# Side-chain changes in a nanobody against an HNH nuclease domain-containing protein

The binder, a nanobody, covers a loop and the neighboring helical surface of an HNH nuclease domain-containing protein. This patch combines hydrophobic side chains, charged residues and exposed backbone.

Target sequence: MEALRKKADDLFFEACRKKYGERCLICGRLYDKAHHFFCKGMFQHLRYDLDNGVNLCMTHHSMIHQTGEKKVVENQIIEIRGKDWFNDLRRRANNMPHSFKSKKWYQDNITRLKEYIYEKNQEEKN

Starting nanobody sequence: QVQLVESGGGLVQAGGSLRLSCAASRSDVRLYYVGWYRQAPGKQRELVADINLFGTTNYADSVKGRFTIARDNAKNTAYLQMNSLKPEDTAVYYCNALVYGGGEESLWGQGTQVTVSS

Folding the sequences together gives this model.
Amino acid sequence: MEALRKKADDLFFEACRKKYGERCLICGRLYDKAHHFFCKGMFQHLRYDLDNGVNLCMTHHSMIHQTGEKKVVENQIIEIRGKDWFNDLRRRANNMPHSFKSKKWYQDNITRLKEYIYEKNQEEKN
Amino acid sequence: QVQLVESGGGLVQAGGSLRLSCAASRSDVRLYYVGWYRQAPGKQRELVADINLFGTTNYADSVKGRFTIARDNAKNTAYLQMNSLKPEDTAVYYCNALVYGGGEESLWGQGTQVTVSS
């Protein structure tokens, strides 16, 4: 199970890089890594949902971990991506599935993420 | 499918001004980051100025106080006002933008020549 989780995690970050590029959503500088908008601790069913990923630079990623700055960064993300994105993602966050974190759930996410990355790699060649 | 179109370049005397524009070819994509880069012959492309969706700007030291970047979100357009131009500002200027909902995450314009004569 731990090996599957690590593989899915690595693919999620690569898929976010392919989907959103290597630039911070907020400032356009080089990103550090994808941030989970709805945190993976409380919203584990969204762990591999690409709409839940936000590429942030080290500075803006840091601000999310600091009291008083987190809400500023989150509001900026919502402003950029839009309310339709946020409302849909929030709806999915509040709709906890009956089953996730199984071997099959990880394997399904791995398959889906690999397919996404493959499609993006083909688009780059063309 | 989405392209950036630069305009406003040309030939100008030292001390003169030019205003560059960068617009997306489609109105249904939003530019949330716009940067102007320039490349002189034999040199690497360098960032001149950029602006994010919230109006936060950054300038290269060589252009501070002379160049101003601005955006008009209603027109999906960014502008680079270049004042007090020097021969050293001679270059091809490129617009770079990040879009949400477009095809490419990062888009580059084809460039516009700015030539400053002494």
């Amino acid at each position: 199970m731990e090996a599957l989780r690590k593989k899915a995690d690595d693919l999620f970050f690569e898929a976010c890089r392919k989907k959103y590029g290597e630039r911070c959503l907020i400032c356009g500088r080089l990103y550090d890594k994808a941030h989970h908008f709805f945190c993976k601790g409380m919203f584990q069913h969204l762990r591999y949902d690409l709409d839940n990923g936000v590429n942030l630079c080290m500075t803006h990623h840091s601000m999310i971990h600091q009291t008083g700055e987190k809400k500023v960064v989150e509001n900026q993300i919502i402003e950029i991506r839009g309310k339709d994105w946020f409302n849909d993602l929030r709806r999915r966050a509040n709709n906890m599935p009956h089953s996730f974190k199984s071997k099959k759930w990880y394997q399904d996410n791995i398959t889906r993420l690999k397919e996404y990355i493959y499609e993006k790699n083909q688009e780059e060649k063309n | 499918q989405v392209q950036l179109v630069e305009s406003g370049g040309g030939l100008v005397q030292a001390g003169g001004s030019l205003r560059l524009s960068c617009a997306a070819s489609r109105s249904d994509v939003r530019l949330y980051y716009v940067g102007w880069y320039r490349q002189a012959p034999g040199k690497q492309r360098e960032l001149v100025a950029d602006i994010n969706l919230f109006g936060t700007t950054n300038y290269a030291d060589s252009v501070k106080g002379r160049f101003t970047i601005a955006r008009d979100n209603a027109k999906n357009t960014a502008y680079l006002q270049m004042n007090s131009l020097k021969p050293e500002d001679t270059a091809v200027y490129y617009c770079n933008a990040l879009v949400y909902g477009g095809g490419e995450e990062s888009l580059w314009g084809q460039g516009t020549q700015v030539t400053v004569s002494s």

Numbering is sequential along each chain and follows no antibody scheme. Initially, the nanobody contacts the target loop between R23 and R29, along with helical residues Q76, E79, I80 and R81. All structures here are computed, and every binding outcome is inferred from them without measurement. Each round alters the working design, the best nanobody so far.

## Round 1: Y to N at position 32

Binder Y32, in CDR1, rests against target L25 and I80. Should the binder carry asparagine here, its predicted affinity falls sharply. No reliable bound arrangement emerges, plausibly because a small polar residue covers these hydrophobic side chains poorly.

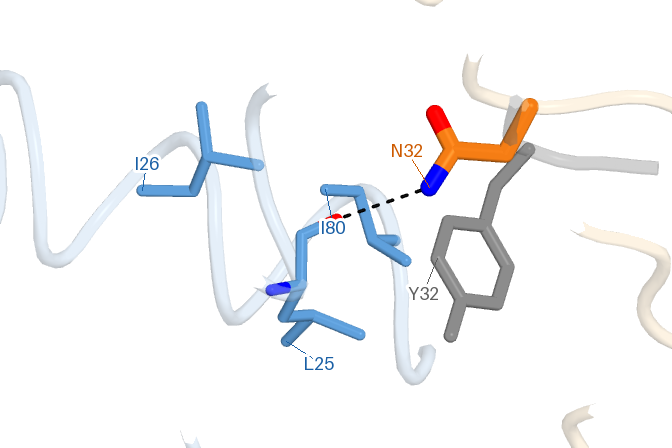
Y to N at position 32, with the old side chain gray, the new one orange, and target L25, I26 and I80 blue. Here and below, any dashes link polar atoms that lie close in one sampled model; some don't hold up in repeat predictions, and the text doesn't count them.

## Round 2: Y to W at position 100

Binder Y100, in CDR3, lies against target R81. With tryptophan, the computed verdict is favorable, and the change enters the working design. W100 keeps that contact, reaches target Y20 and hydrogen-bonds to the R81 backbone, while the backbone of binder G102 gains a hydrogen bond to target K19. The larger ring probably bridges the helical residues better and offers a well-placed NH donor.

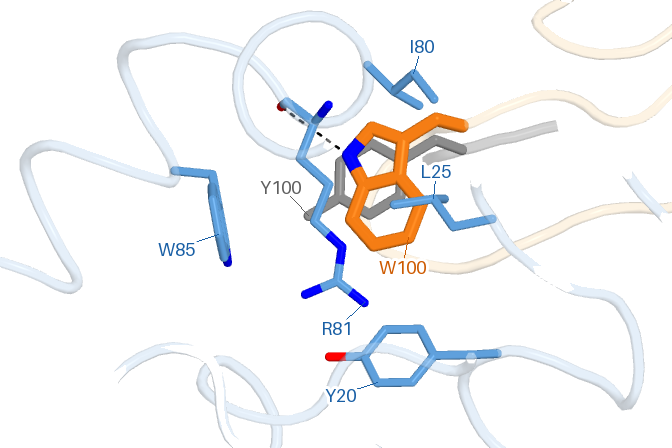
Y to W at position 100, near target Y20, L25, I80, R81 and W85.

## Round 3: D to Q at position 50 and N to S at position 58

Both CDR2 residues engage target R29, D50 through a salt bridge and N58 through packing and a hydrogen bond. If both changes are made, predicted binding drops steeply. The complex becomes uncertain. Losing the negative charge is a likely cause, although this round cannot separate the two changes.

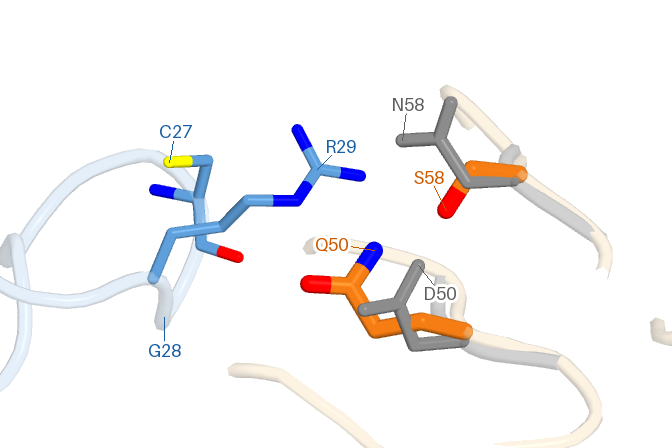
D to Q at position 50 and N to S at position 58, overlaid on the earlier pose beside target C27, G28 and R29.

## Round 4: N to H at position 52 and G to T at position 102

Binder N52, in CDR2, hydrogen-bonds to the target I26 backbone, and the G102 backbone, in CDR3, bonds to target K19. In the double mutant, modelled binding is greatly diminished, with no dependable placement. Histidine may miss the bonding geometry, or threonine may strain the loop.

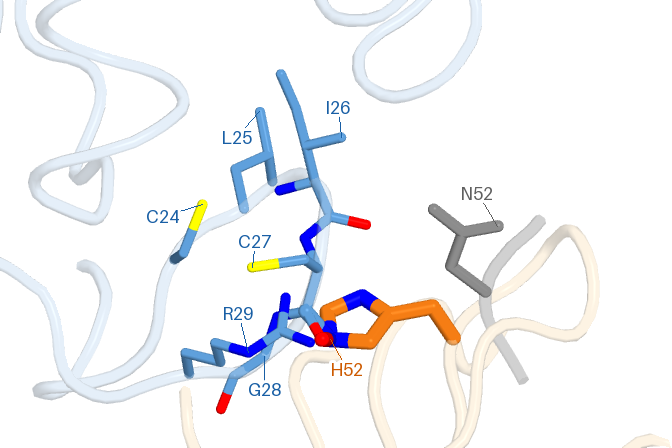
N to H at position 52, beside target C24 through R29.

## Round 5: F to L at position 54

Binder F54, in CDR2, sits against target Q76, E79 and I80. Our model estimates that leucine weakens binding severely. Its contacts cannot be assigned, but leucine is also hydrophobic, which suggests that this helix needs the broad, flat ring.

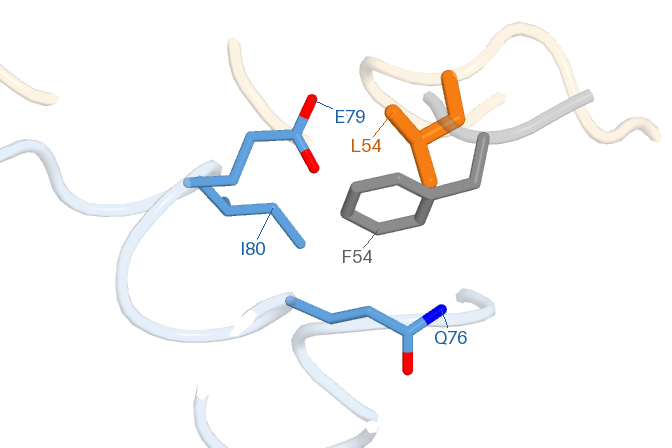
F to L at position 54, with target Q76, E79 and I80.

## Round 6: N to S at position 58

Binder N58 leans on target R29 and hydrogen-bonds to it. Should serine replace it, predicted affinity holds about steady, and the working design keeps N58. Serine retains the bond without the packing, while binder R30 trades its target I80 contacts for a salt bridge with E79. This tolerance points to position 50 as the main problem in round 3.

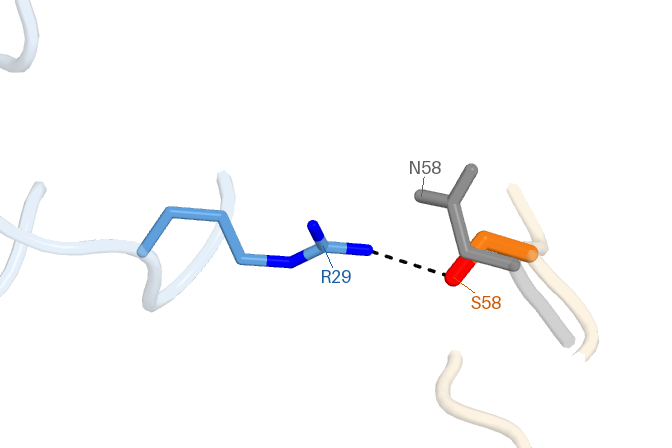
N to S at position 58, beside target R29.

## Round 7: Y to L at position 33

Binder Y33, in CDR1, covers target R23, C27 and G28. For leucine, the computed verdict is strongly unfavorable, and no convincing complex forms. A branched side chain probably lies less snugly than a ring along this loop.

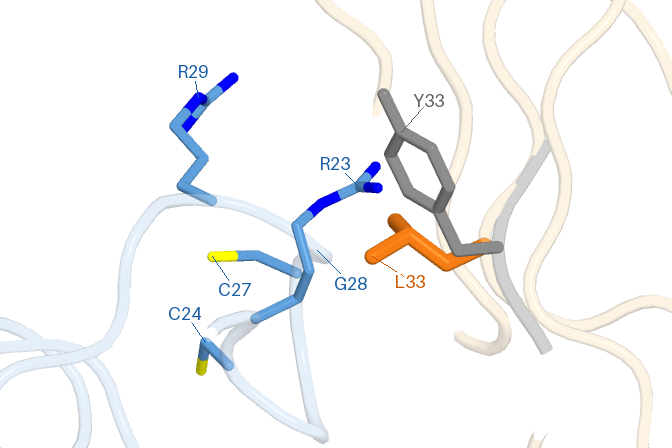
Y to L at position 33, overlaid on the earlier pose near target R23, C27 and G28.

## Round 8: E to G at position 104 and S to D at position 106

In CDR3, E104 touches target Y20 and shares a backbone hydrogen bond with K19, while binder S106 only grazes target R23. If both changes are made, predicted binding goes up, and both join the working design.

G104 keeps the backbone bond but loses the Y20 contact, D106 forms a salt bridge with R23, and binder R30 loses its contacts with target I80. The new charge pair may explain the gain, but neither change is tested alone.

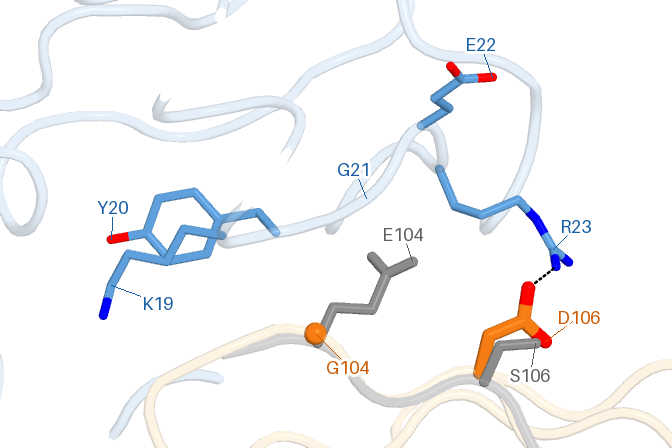
E to G at position 104 and S to D at position 106, along target K19 through R23.

## Round 9: Y to N at position 32

With CDR3 revised, binder Y32 still covers target L25 and I80. In the asparagine mutant, expected binding is much diminished. N32 hydrogen-bonds to the L25 backbone, which apparently cannot replace the hydrophobic contact. Binder R30 regains a bond to I80, but binder W100 and G102 lose their hydrogen bonds, and N58 no longer packs against target R29.

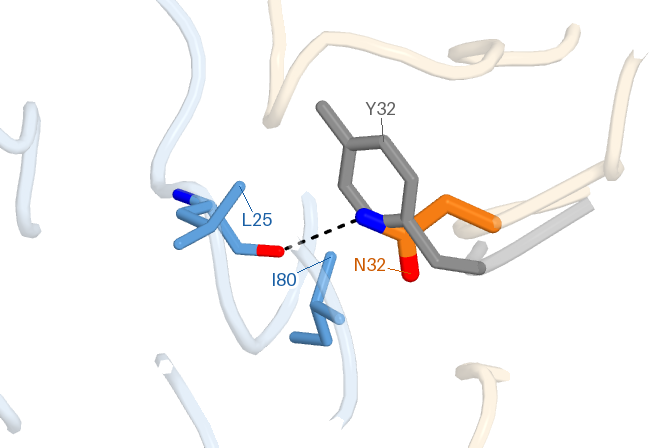
Y to N at position 32, facing target L25 and I80.

## Round 10: L to Y at position 98

Binder L98, in CDR3, rests on target R23. Our model estimates that tyrosine sharply reduces binding. The nanobody has no clear placement, perhaps because the longer, rigid side chain crowds the target loop.

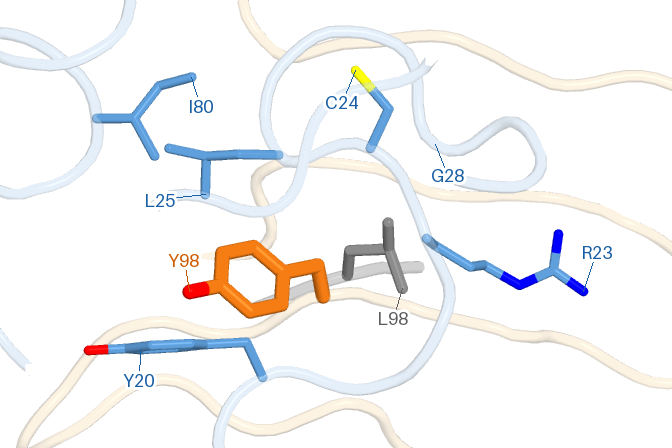
L to Y at position 98, near target Y20, R23, C24 and L25.

## Round 11: L to I at position 98

This change keeps the size of binder L98, which contacts target R23. Should the binder carry isoleucine, its predicted affinity falls steeply, leaving no trustworthy pose. Together with round 10, this suggests that the site selects for leucine's shape as well as its volume.

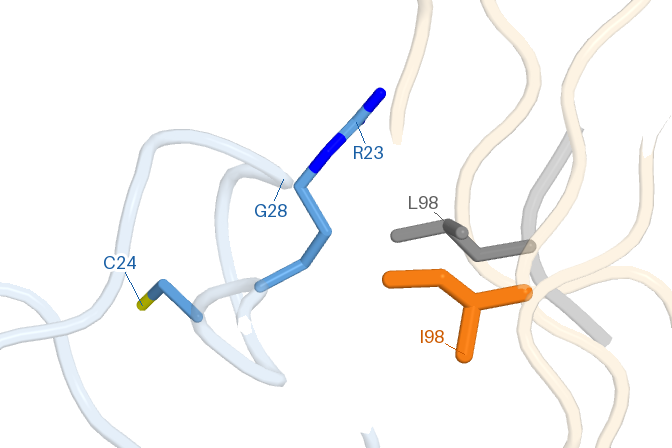
L to I at position 98, with target R23, C24 and G28.

## Round 12: Y to F at position 32

Phenylalanine removes only the hydroxyl from binder Y32, which lies on target L25 and I80. The computed verdict is unfavorable, though less so than for asparagine. F32 touches both residues, so the contacts do not explain the loss. The hydroxyl appears to contribute in some other way.

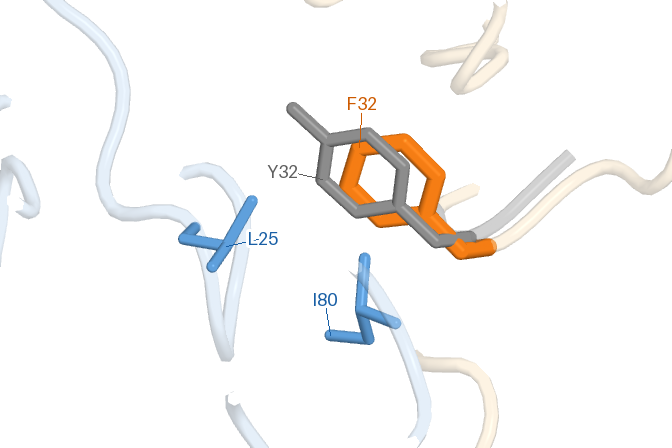
Y to F at position 32, against target L25 and I80.

## Round 13: Y to H at position 33

In the working design, Y33 lies over target C27 and G28. If histidine takes its place, predicted binding goes far down and the interface is unresolved. A smaller, more polar ring seems no better able than leucine to supply tyrosine's coverage.

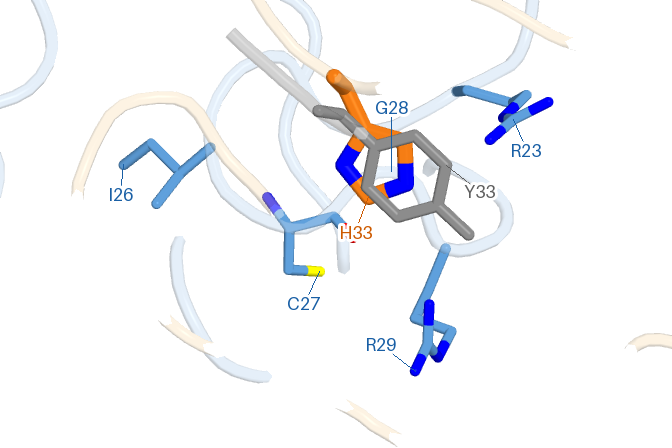
Y to H at position 33, near target R23 and I26 through R29.

## Round 14: Y to A at position 32

Alanine removes the binder ring that meets target L25 and I80. In this mutant, modelled binding is heavily diminished, with no settled pose. A methyl group is presumably too short to span both residues.

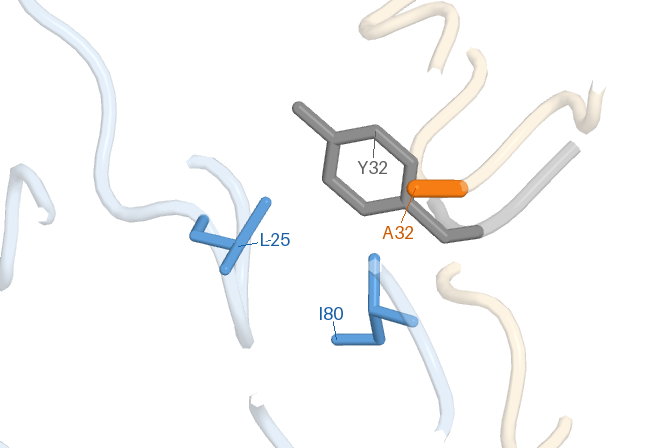
Y to A at position 32, with target L25 and I80.

## Round 15: Y to F at position 32 and N to H at position 96

Binder Y32 contacts target L25 and I80, and N96, in CDR3, hydrogen-bonds to target R23. Our model estimates that the pair greatly weakens binding, and it gives no reliable complex. Phenylalanine alone costs less, so histidine probably adds harm by disturbing the bond to R23.

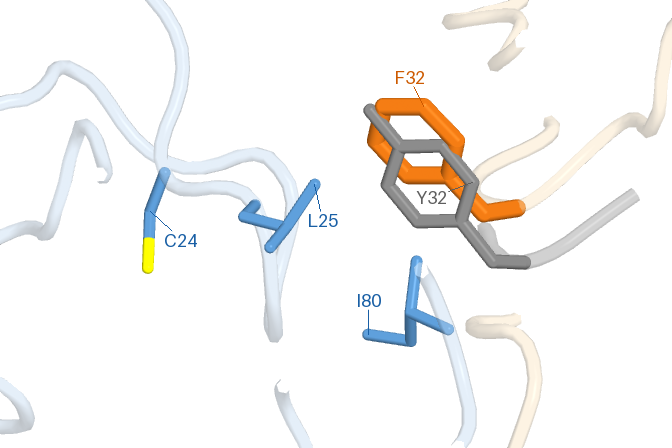
Y to F at position 32, near target C24, L25 and I80.

## Round 16: D to H at position 50

Binder D50 pairs its charge with target R29. Should the binder carry histidine instead, its expected affinity falls sharply. The bound geometry is uncertain, but neither histidine nor the earlier glutamine is negative, which supports a need for the salt bridge.

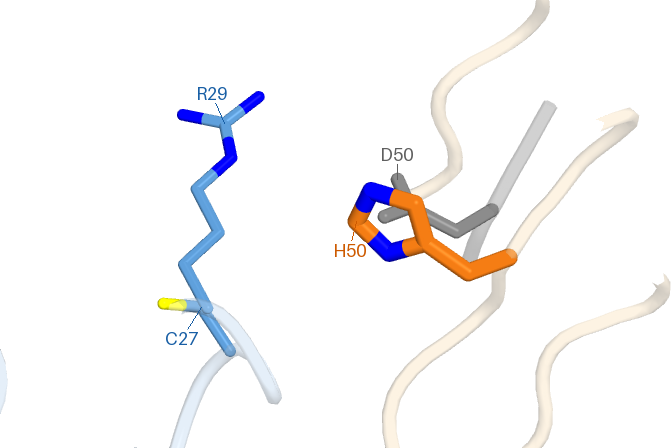
D to H at position 50, beside target C27 and R29.

## Round 17: Y to S at position 32 and N to V at position 52

Binder Y32 covers target L25 and I80, while binder N52 bonds to the target I26 backbone. For this pair, the computed verdict is strongly unfavorable, without a credible pose. Serine lacks the ring and valine's side chain cannot hydrogen-bond, so either could be responsible.

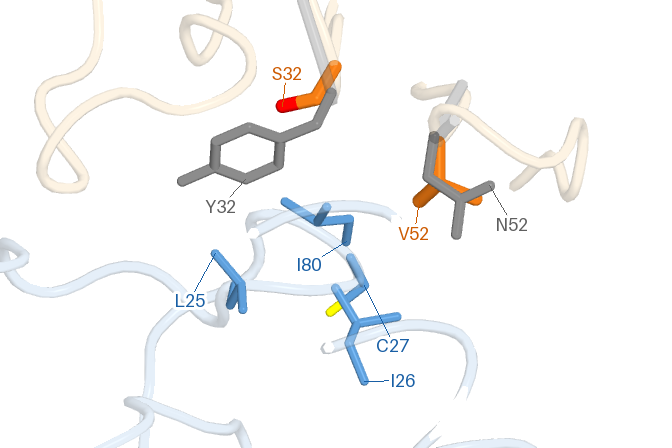
Y to S at position 32 and N to V at position 52, with target L25, I26, C27 and I80.

## Round 18: G to T at position 101

Binder G101, in CDR3, makes no consistent contact with the target. If it becomes threonine, predicted binding goes up, and the change is kept. T101 also has no lasting partner, so contacts do not explain the gain. Threonine may restrict the loop beside W100.

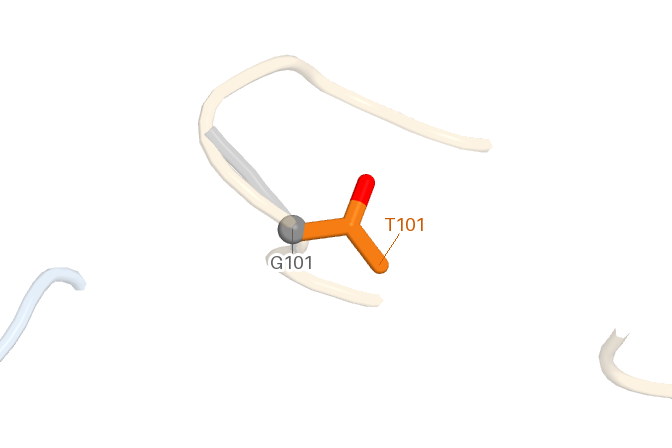
G to T at position 101, with no target residue close enough to draw.

## The resulting design and the target's preferences

The best design overall carries Y to W at position 100, G to T at position 101, E to G at position 104 and S to D at position 106, all in CDR3. Its predicted binding is far better than the starting nanobody's, and its interface is modelled with confidence.

Final nanobody sequence: QVQLVESGGGLVQAGGSLRLSCAASRSDVRLYYVGWYRQAPGKQRELVADINLFGTTNYADSVKGRFTIARDNAKNTAYLQMNSLKPEDTAVYYCNALVWTGGGEDLWGQGTQVTVSS

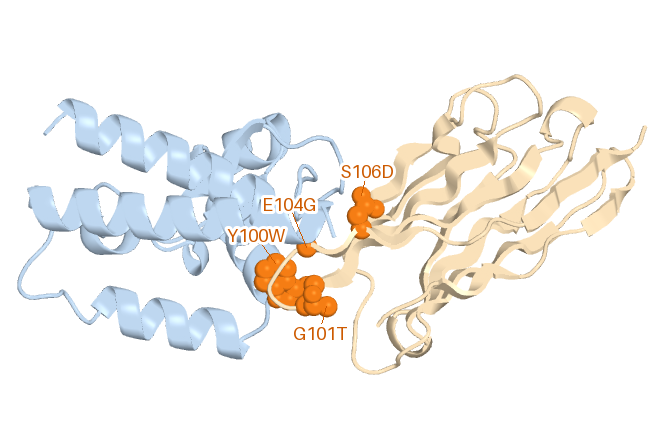
The final complex, with the target pale blue, the binder pale orange and the changed side chains as orange spheres.

The predictions favor aromatic coverage: tyrosine at binder position 32 over target L25 and I80, tyrosine at 33 over C27 and G28, phenylalanine at 54 against Q76, E79 and I80, and tryptophan at 100 across Y20 and R81. They also favor aspartate at 50 opposite target R29, leucine at 98 against R23 and, tested together, glycine at 104 with aspartate at 106, the latter pairing with R23. Binder N52 and N96 supply hydrogen bonds to the target's I26 backbone and R23, and binder R30 engages target E79. Threonine is preferred to glycine at 101, and position 58 tolerates serine.

The predictions argue against shrinking the rings at binder positions 32, 33 and 54, removing the Y32 hydroxyl, neutralizing D50 or reshaping L98. Replacing N52 or N96 also looks risky, although that evidence comes only from paired changes.